# A minibinder against a dinitrogenase iron-molybdenum cofactor biosynthesis protein

The surface this binder covers runs from a helix of the target, across a partly hydrophobic stretch of strands, to the loops near the N-terminus. The target is a dinitrogenase iron-molybdenum cofactor biosynthesis protein from Dethiosulfovibrio, possibly just one domain of it. All structures and binding effects here are computed estimates that only experiments could confirm.

Target sequence: MKIAFPVENGLICPHFGHAPEFVFVEIKDGVQGKRETETPPKHEPGVLPRWLKENGTDVLVSGGLGSRASEILVSQGIQVITGVTGPIDQAIAKLIDGELKGTGSLCSHDHGDCDH

Starting binder, 93 residues: SKEEEEKLKEFKKEFKELAEKLIREVIKKRIKEGRKIPNFVEMMVAINDPLLDLMKKYQKGFGRDFFRIYNEIFFEVYQKVKEEYEKEKEKSQ

Predicted complex (target, then binder):
């Protein structure tokens, strides 16, 4: 499976749509494979979810996510884990150990990437 | 939010029944193949396609709380089935 993380300065971003980089990690049978860092396309409605699908993303792990973006990701068959914070390397280790759990929270209404 | 509460009960029932069935099928297949049982996130991916229509059906009804509810229920069912498998393995030895 391939996992996508929005990242800034080694930390998982609180907002999916504003991340300067995405890290993609491949995992098979609990073993980490390839890790790649990509610059996301320009921030437009629906563009990031499609880009994640085109990159073969199975799961998005993020600090926060708008409900509209989450609906698009689910419709594309991408699983979503939200409410994850801190260093990406810690999140990857927890994911491999089977201990990574998000709060499942979505963004507040105060930002354009969230539900109105 | 009475309407939301009724939808939550429906979702929990349908999700628990379907997820449990799918998780059991994946575990049984992986054992026959000599592969490791999927961890929590790997299992989410493994059973995602059959769950898509169910998720689309209920996602809008729960708004902000959908993924919190989804993750909590999925984790509960996954742990239950994994523990049952581990107990069955011990009896077979």

The binder initially meets the target mainly through its second and third helices. Each variant is made from the running best and compared with it, and substitutions always refer to the binder.

1. M44F, in helix 2, is predicted to bind worse than the starting design. The methionine lies against target Q79 and hydrogen-bonds to it through its backbone. With phenylalanine, the binder cannot be placed with confidence. Any residue has the same backbone carbonyl to offer, so the likelier difficulty is that a rigid ring cannot follow the surface as a flexible methionine does. The substitution is dropped.

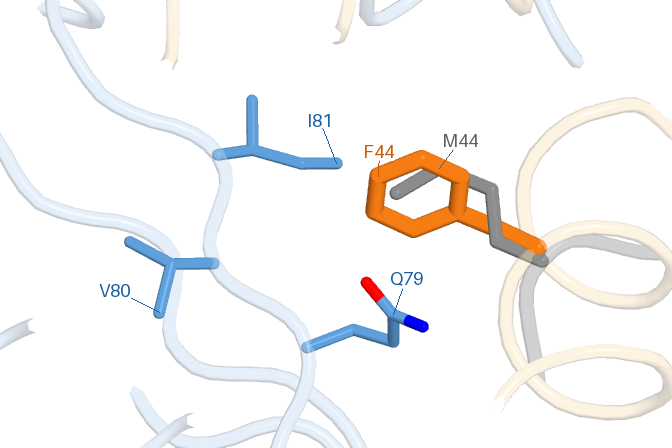
M44F beside target Q79, V80 and I81, with the old side chain in gray, the new one in orange and target residues in blue. The close-ups each come from a single predicted structure, whose polar contacts are dashed; the text counts only contacts that most of the models share.

2. Q59F, farther along helix 2, underperforms in silico and is not kept. The glutamine rests against E71 and V74 on the target helix. Phenylalanine might seem a natural partner for a valine, but the variant has no reliable binding pose. A broad ring may fit poorly at this spot.

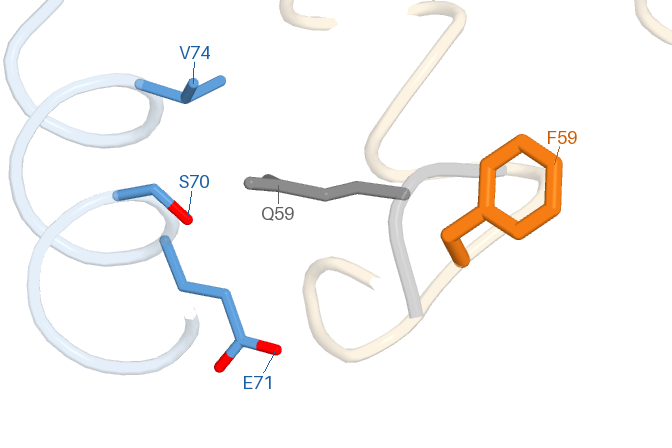
Q59F laid onto the earlier design's pose, near target S70, E71 and V74.

3. K60L in helix 2 and Y70F in helix 3 together come out far behind in the prediction. Binder K60 lies against target E71, while binder Y70 both touches and hydrogen-bonds to target Q79. The pair removes a positive charge beside an acid and a hydroxyl beside an amide, and the pose becomes uncertain. This variant cannot tell us which loss matters, and both residues stay as they were.

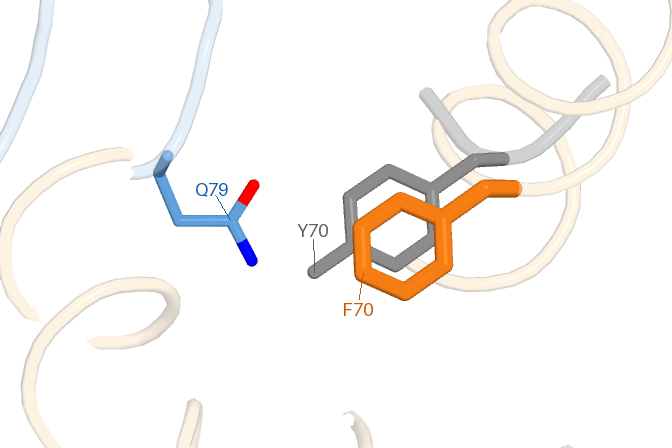
Y70F next to target Q79.

4. Y70D is predicted to bind worse, so the tyrosine stays. Aspartate can accept hydrogen bonds, but it is short and charged, and it lacks the ring that lies against target Q79. No dependable pose emerges. Polarity alone is probably not enough at this position.

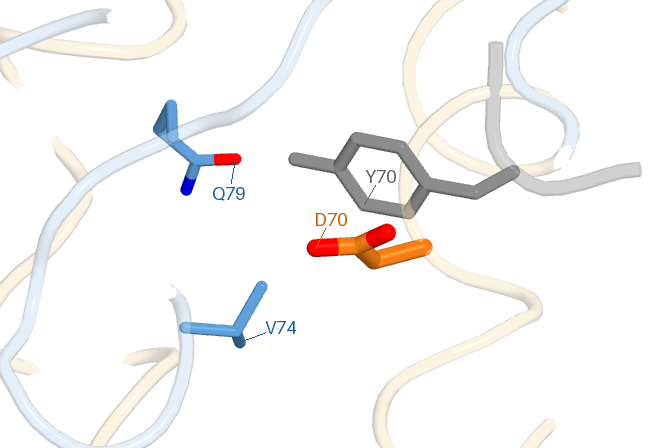
Y70D with target V74 and Q79.

5. With Q59R and Y70F, the prediction is essentially unchanged. Binder R59 forms a salt bridge with target E71 but gives up the glutamine's contact with V74. Binder F70 still leans on target Q79, without the hydrogen bond. The hydroxyl is therefore dispensable in this setting, which casts suspicion on K60L in variant 3, although the new salt bridge could be masking a cost. The starting design remains the running best.

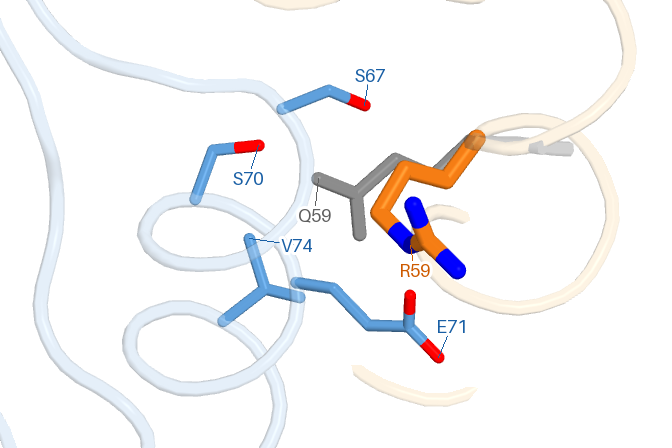
Q59R beside target S67, S70, E71 and V74.

6. Combining M44D and Q59H gives a variant predicted to bind far worse. The original residues touch target Q79 and the E71/V74 pair respectively, and the new ones yield no trustworthy pose. Aspartate puts a charge where a hydrophobic side chain sat, and histidine again brings a ring to binder position 59. Either could be responsible, and neither is kept.

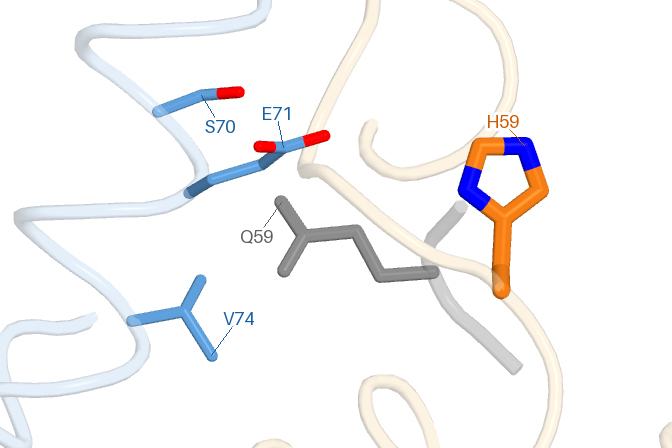
Q59H laid onto the earlier design's pose, near target S70, E71 and V74.

7. E42A with R68L underperforms by a wide margin in silico and is discarded. In helix 2, binder E42 touches target M1 and hydrogen-bonds to the backbone of D29 and G30, a loop that alanine's side chain cannot bond to. In helix 3, binder R68 lies against target G104 and shares a backbone-to-backbone hydrogen bond with it. The variant has no well-defined pose. Losing the glutamate's bonds is a plausible cause, but the two effects are not separated.

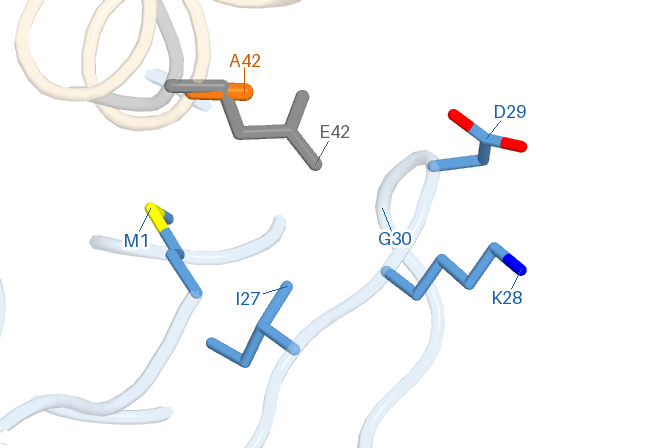
E42A laid onto the earlier design's pose, near target M1, I27, D29 and G30.

8. V45E, in helix 2, comes out far behind in the prediction. The valine sits against target M1 and D58, and after the substitution the binder no longer settles convincingly on the target. Glutamate would put a negative charge beside an aspartate and on a hydrophobic contact, so repulsion and the cost of shedding water may both contribute. Valine is retained.

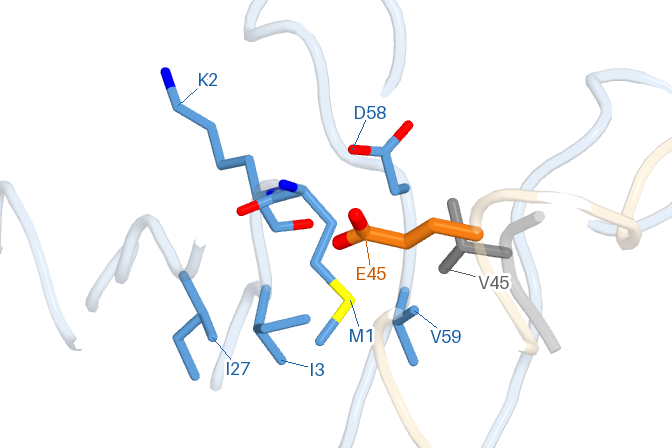
V45E laid onto the earlier design's pose, near target M1, D58 and V59.

9. F40P is predicted to bind far better and becomes the running best. At the start of helix 2, the phenylalanine only grazes target G98 and L100, whereas proline sits against G98. Proline suits a helix's first turn, and it may stiffen this junction or let the binder reseat. Distant contacts do shift: binder Q59 reaches target S70, the backbone of binder G63 hydrogen-bonds to that serine, and binder R64 meets target G66. The salt bridge from binder R30 to target D29 disappears, as does the contact from binder K56 to target S75.

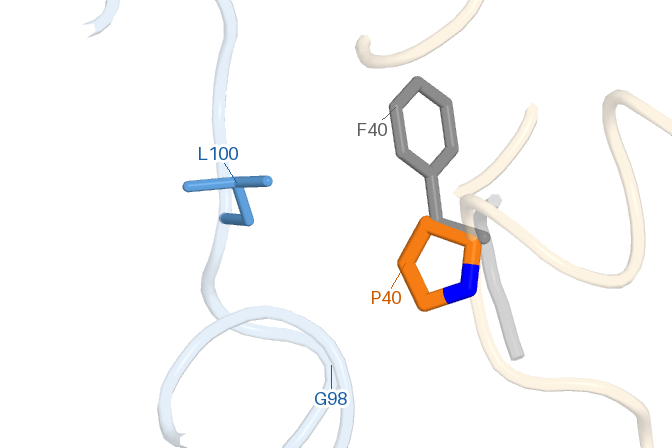
F40P beside target G98 and L100.

10. R64H and F66P together are predicted to bind far worse than the running best. Binder R64, in the loop before helix 3, touches target G66 and S67, and binder F66, in that helix, covers target V74. Neither replacement keeps a stable contact. Binder M55 also leaves target V74, and new contacts from binder L52 and F75 do not compensate. Proline here removes a useful ring and may also distort the backbone, though its share of the loss is unknown. Both substitutions are dropped.

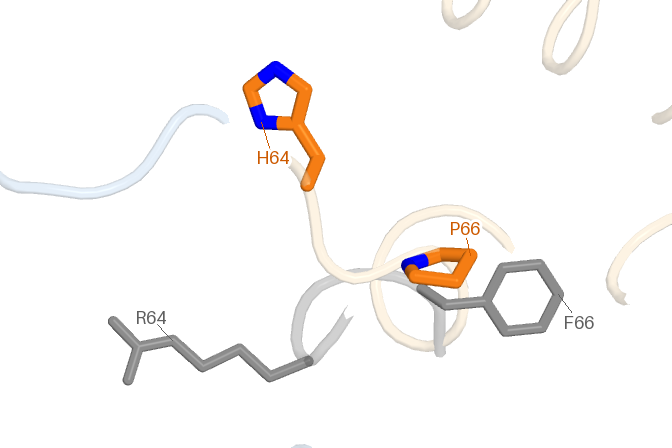
R64H and F66P, with the old binder laid onto the new pose and no target residue close enough to be drawn.

11. The pair Q59V and R64G outperforms the running best in silico and replaces it. Binder V59 loses the glutamine's hydrogen bond to target S70 but still nestles against S70, E71 and V74. Binder G64 trades the arginine's contacts for a backbone hydrogen bond to target S67, and binder K56 now reaches target V74. A compact hydrophobic side chain and a more pliable loop may both help the fit along this helix, but the credit belongs to the pair.

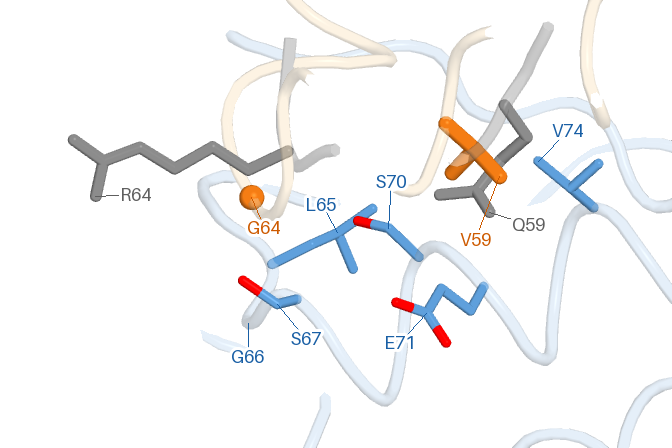
Q59V and R64G along target G66, S67, S70, E71 and V74.

12. N48V with R68W comes out far behind in the prediction and is set aside. Binder N48, in helix 2, hydrogen-bonds to target Q79 and the backbone of G77. Valine still touches Q79 but can make neither bond. Tryptophan lies against target G104, where the arginine only brushed T82 and L106, while binder V45, K56 and V59 lose contact with target D58, V74 and S70 respectively. The missing hydrogen bonds are a reasonable explanation, though the bulky tryptophan could also be displacing the binder.

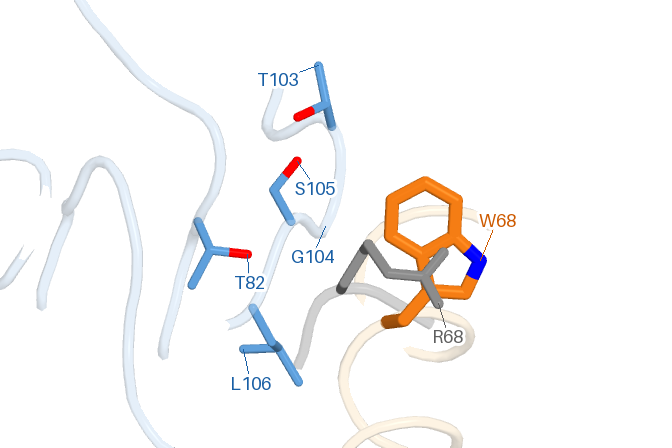
R68W near target T82, T103, G104 and L106.

13. N39I and L51V yield a design predicted to bind better, the new running best. In the loop before helix 2, binder N39 hydrogen-bonds to the backbone of target L95 and touches G98; isoleucine instead makes a hydrophobic contact with I96. In helix 2, binder L51 has no lasting contact, and V51 just skims target Q79. Binder E42 gains target I27 and binder M55 gains Q79, while binder K56 leaves V74 and binder N71 loses a hydrogen bond to T82. The pairing of isoleucines is an appealing explanation, but it is not tested alone.

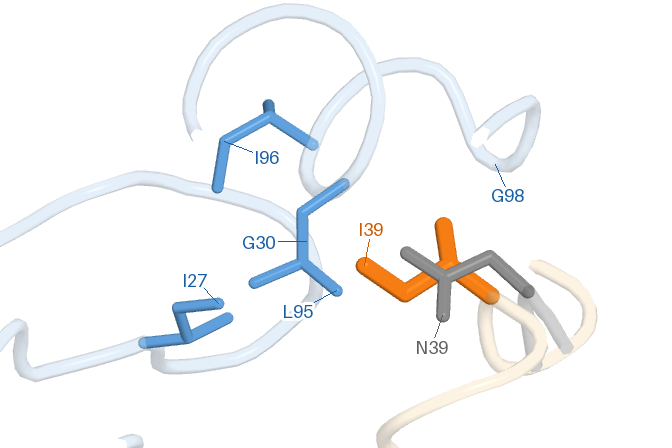
N39I near target L95, I96 and G98.

14. V51A with Y70H comes out level in the prediction, and the running best stands. Alanine loses the valine's faint contact with target Q79, and binder M55 also slips off that residue. Histidine preserves the tyrosine's hydrogen bond to Q79, though not its close packing. Taken with variants 4 and 5, this suggests that binder position 70 accepts several aromatic rings more readily than a short acid.

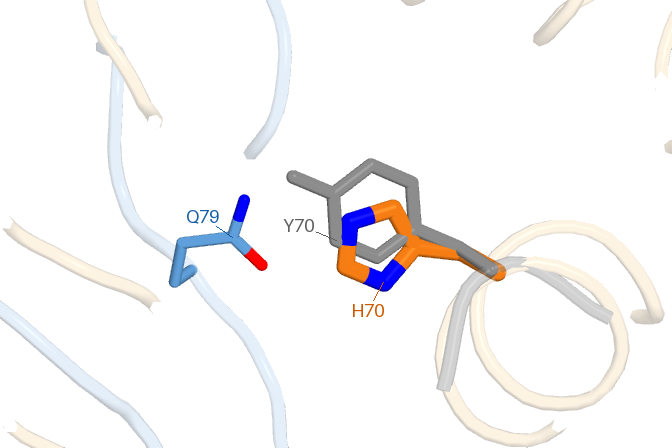
Y70H beside target Q79.

15. F66Y plus R68H, both in helix 3, greatly underperforms in silico and is not carried forward. Tyrosine fails to hold the phenylalanine's contact with target V74, perhaps because its hydroxyl is awkward to accommodate. Histidine exchanges the arginine's contact with target T103 for one with G104 and a backbone hydrogen bond to T82. Binder L52 and K56 gain contacts, but binder N48 and M55 stop resting on target Q79, and binder V41 leaves target V59. New contacts need not mean a better fit, and neither substitution can be blamed alone.

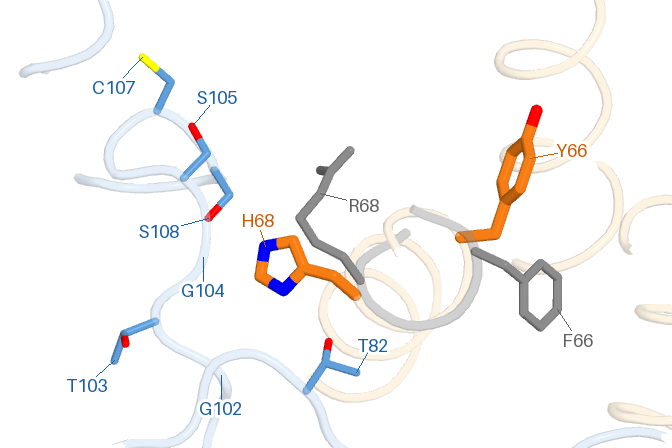
R68H and F66Y, with target T82, T103 and G104 among the residues drawn.

16. K56Y and K60R, in helix 2, leave predicted binding about where it was. Tyrosine settles against target V74, which binder K56 only grazes, and arginine adds a salt bridge to the existing contact with target E71. Both look favorable, so the contacts do not explain the lack of gain. The running best is unchanged.

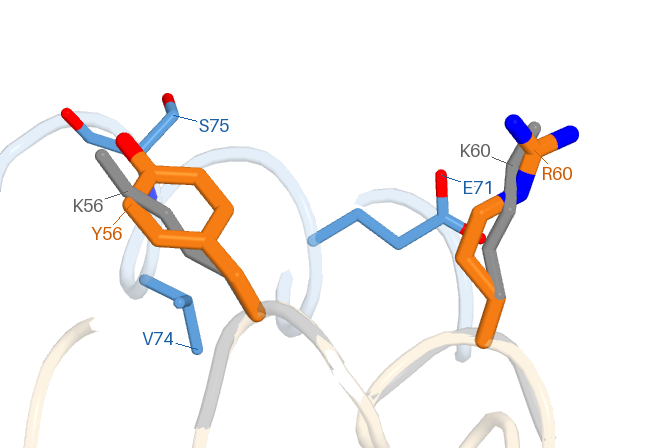
K60R and K56Y near target E71, V74 and S75.

17. E5K makes no appreciable difference in silico and is not adopted. This position in helix 1 has no persistent target contact with either side chain, which probably explains why reversing its charge matters so little.

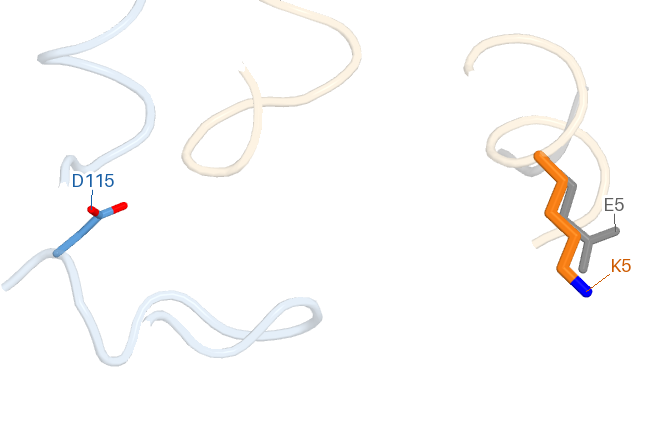
E5K with target D115.

The best design overall is variant 13, carrying N39I, F40P, L51V, Q59V and R64G. It is predicted to bind far better than the starting design, and its interface is modelled with confidence.

Final binder sequence: SKEEEEKLKEFKKEFKELAEKLIREVIKKRIKEGRKIPIPVEMMVAINDPVLDLMKKYVKGFGGDFFRIYNEIFFEVYQKVKEEYEKEKEKSQ

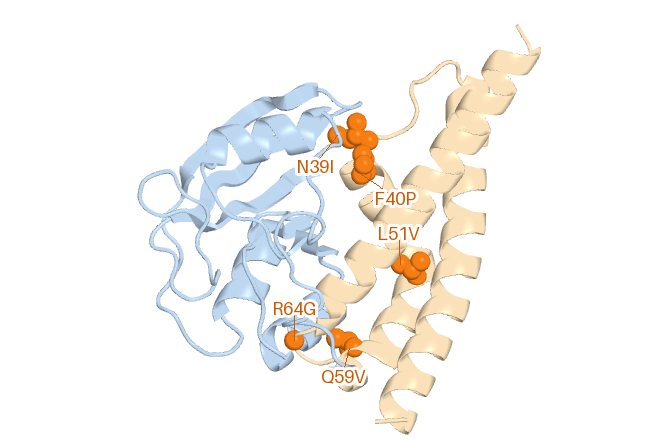
The final complex, with the target in pale blue, the binder in pale orange and side chains that differ from the start as orange spheres.

Against this target, the predictions favor proline at binder position 40, the clearest single gain, followed by a largely hydrophobic face on helix 2. Binder V41 and V45 cover target M1, M44 meets I81, and the preceding I39 meets I96. Along the target helix, binder L52, M55, V59, F66 and F67 surround V74. Valine at binder position 59 is favored together with glycine at 64, whose backbone bonds to target S67.

The favored designs also keep their polar anchors: binder E42 at the backbone of target D29 and G30, N48 at G77 and Q79, and lysine or arginine at 60 beside E71. Binder position 70 appears to need an aromatic ring facing target Q79.

The predictions argue against an acid at binder position 45 or 70 and against phenylalanine at 44 or 59. They also advise caution in replacing binder E42, N48, F66 or R68, or in removing the charge at 60, although that evidence comes only from paired substitutions.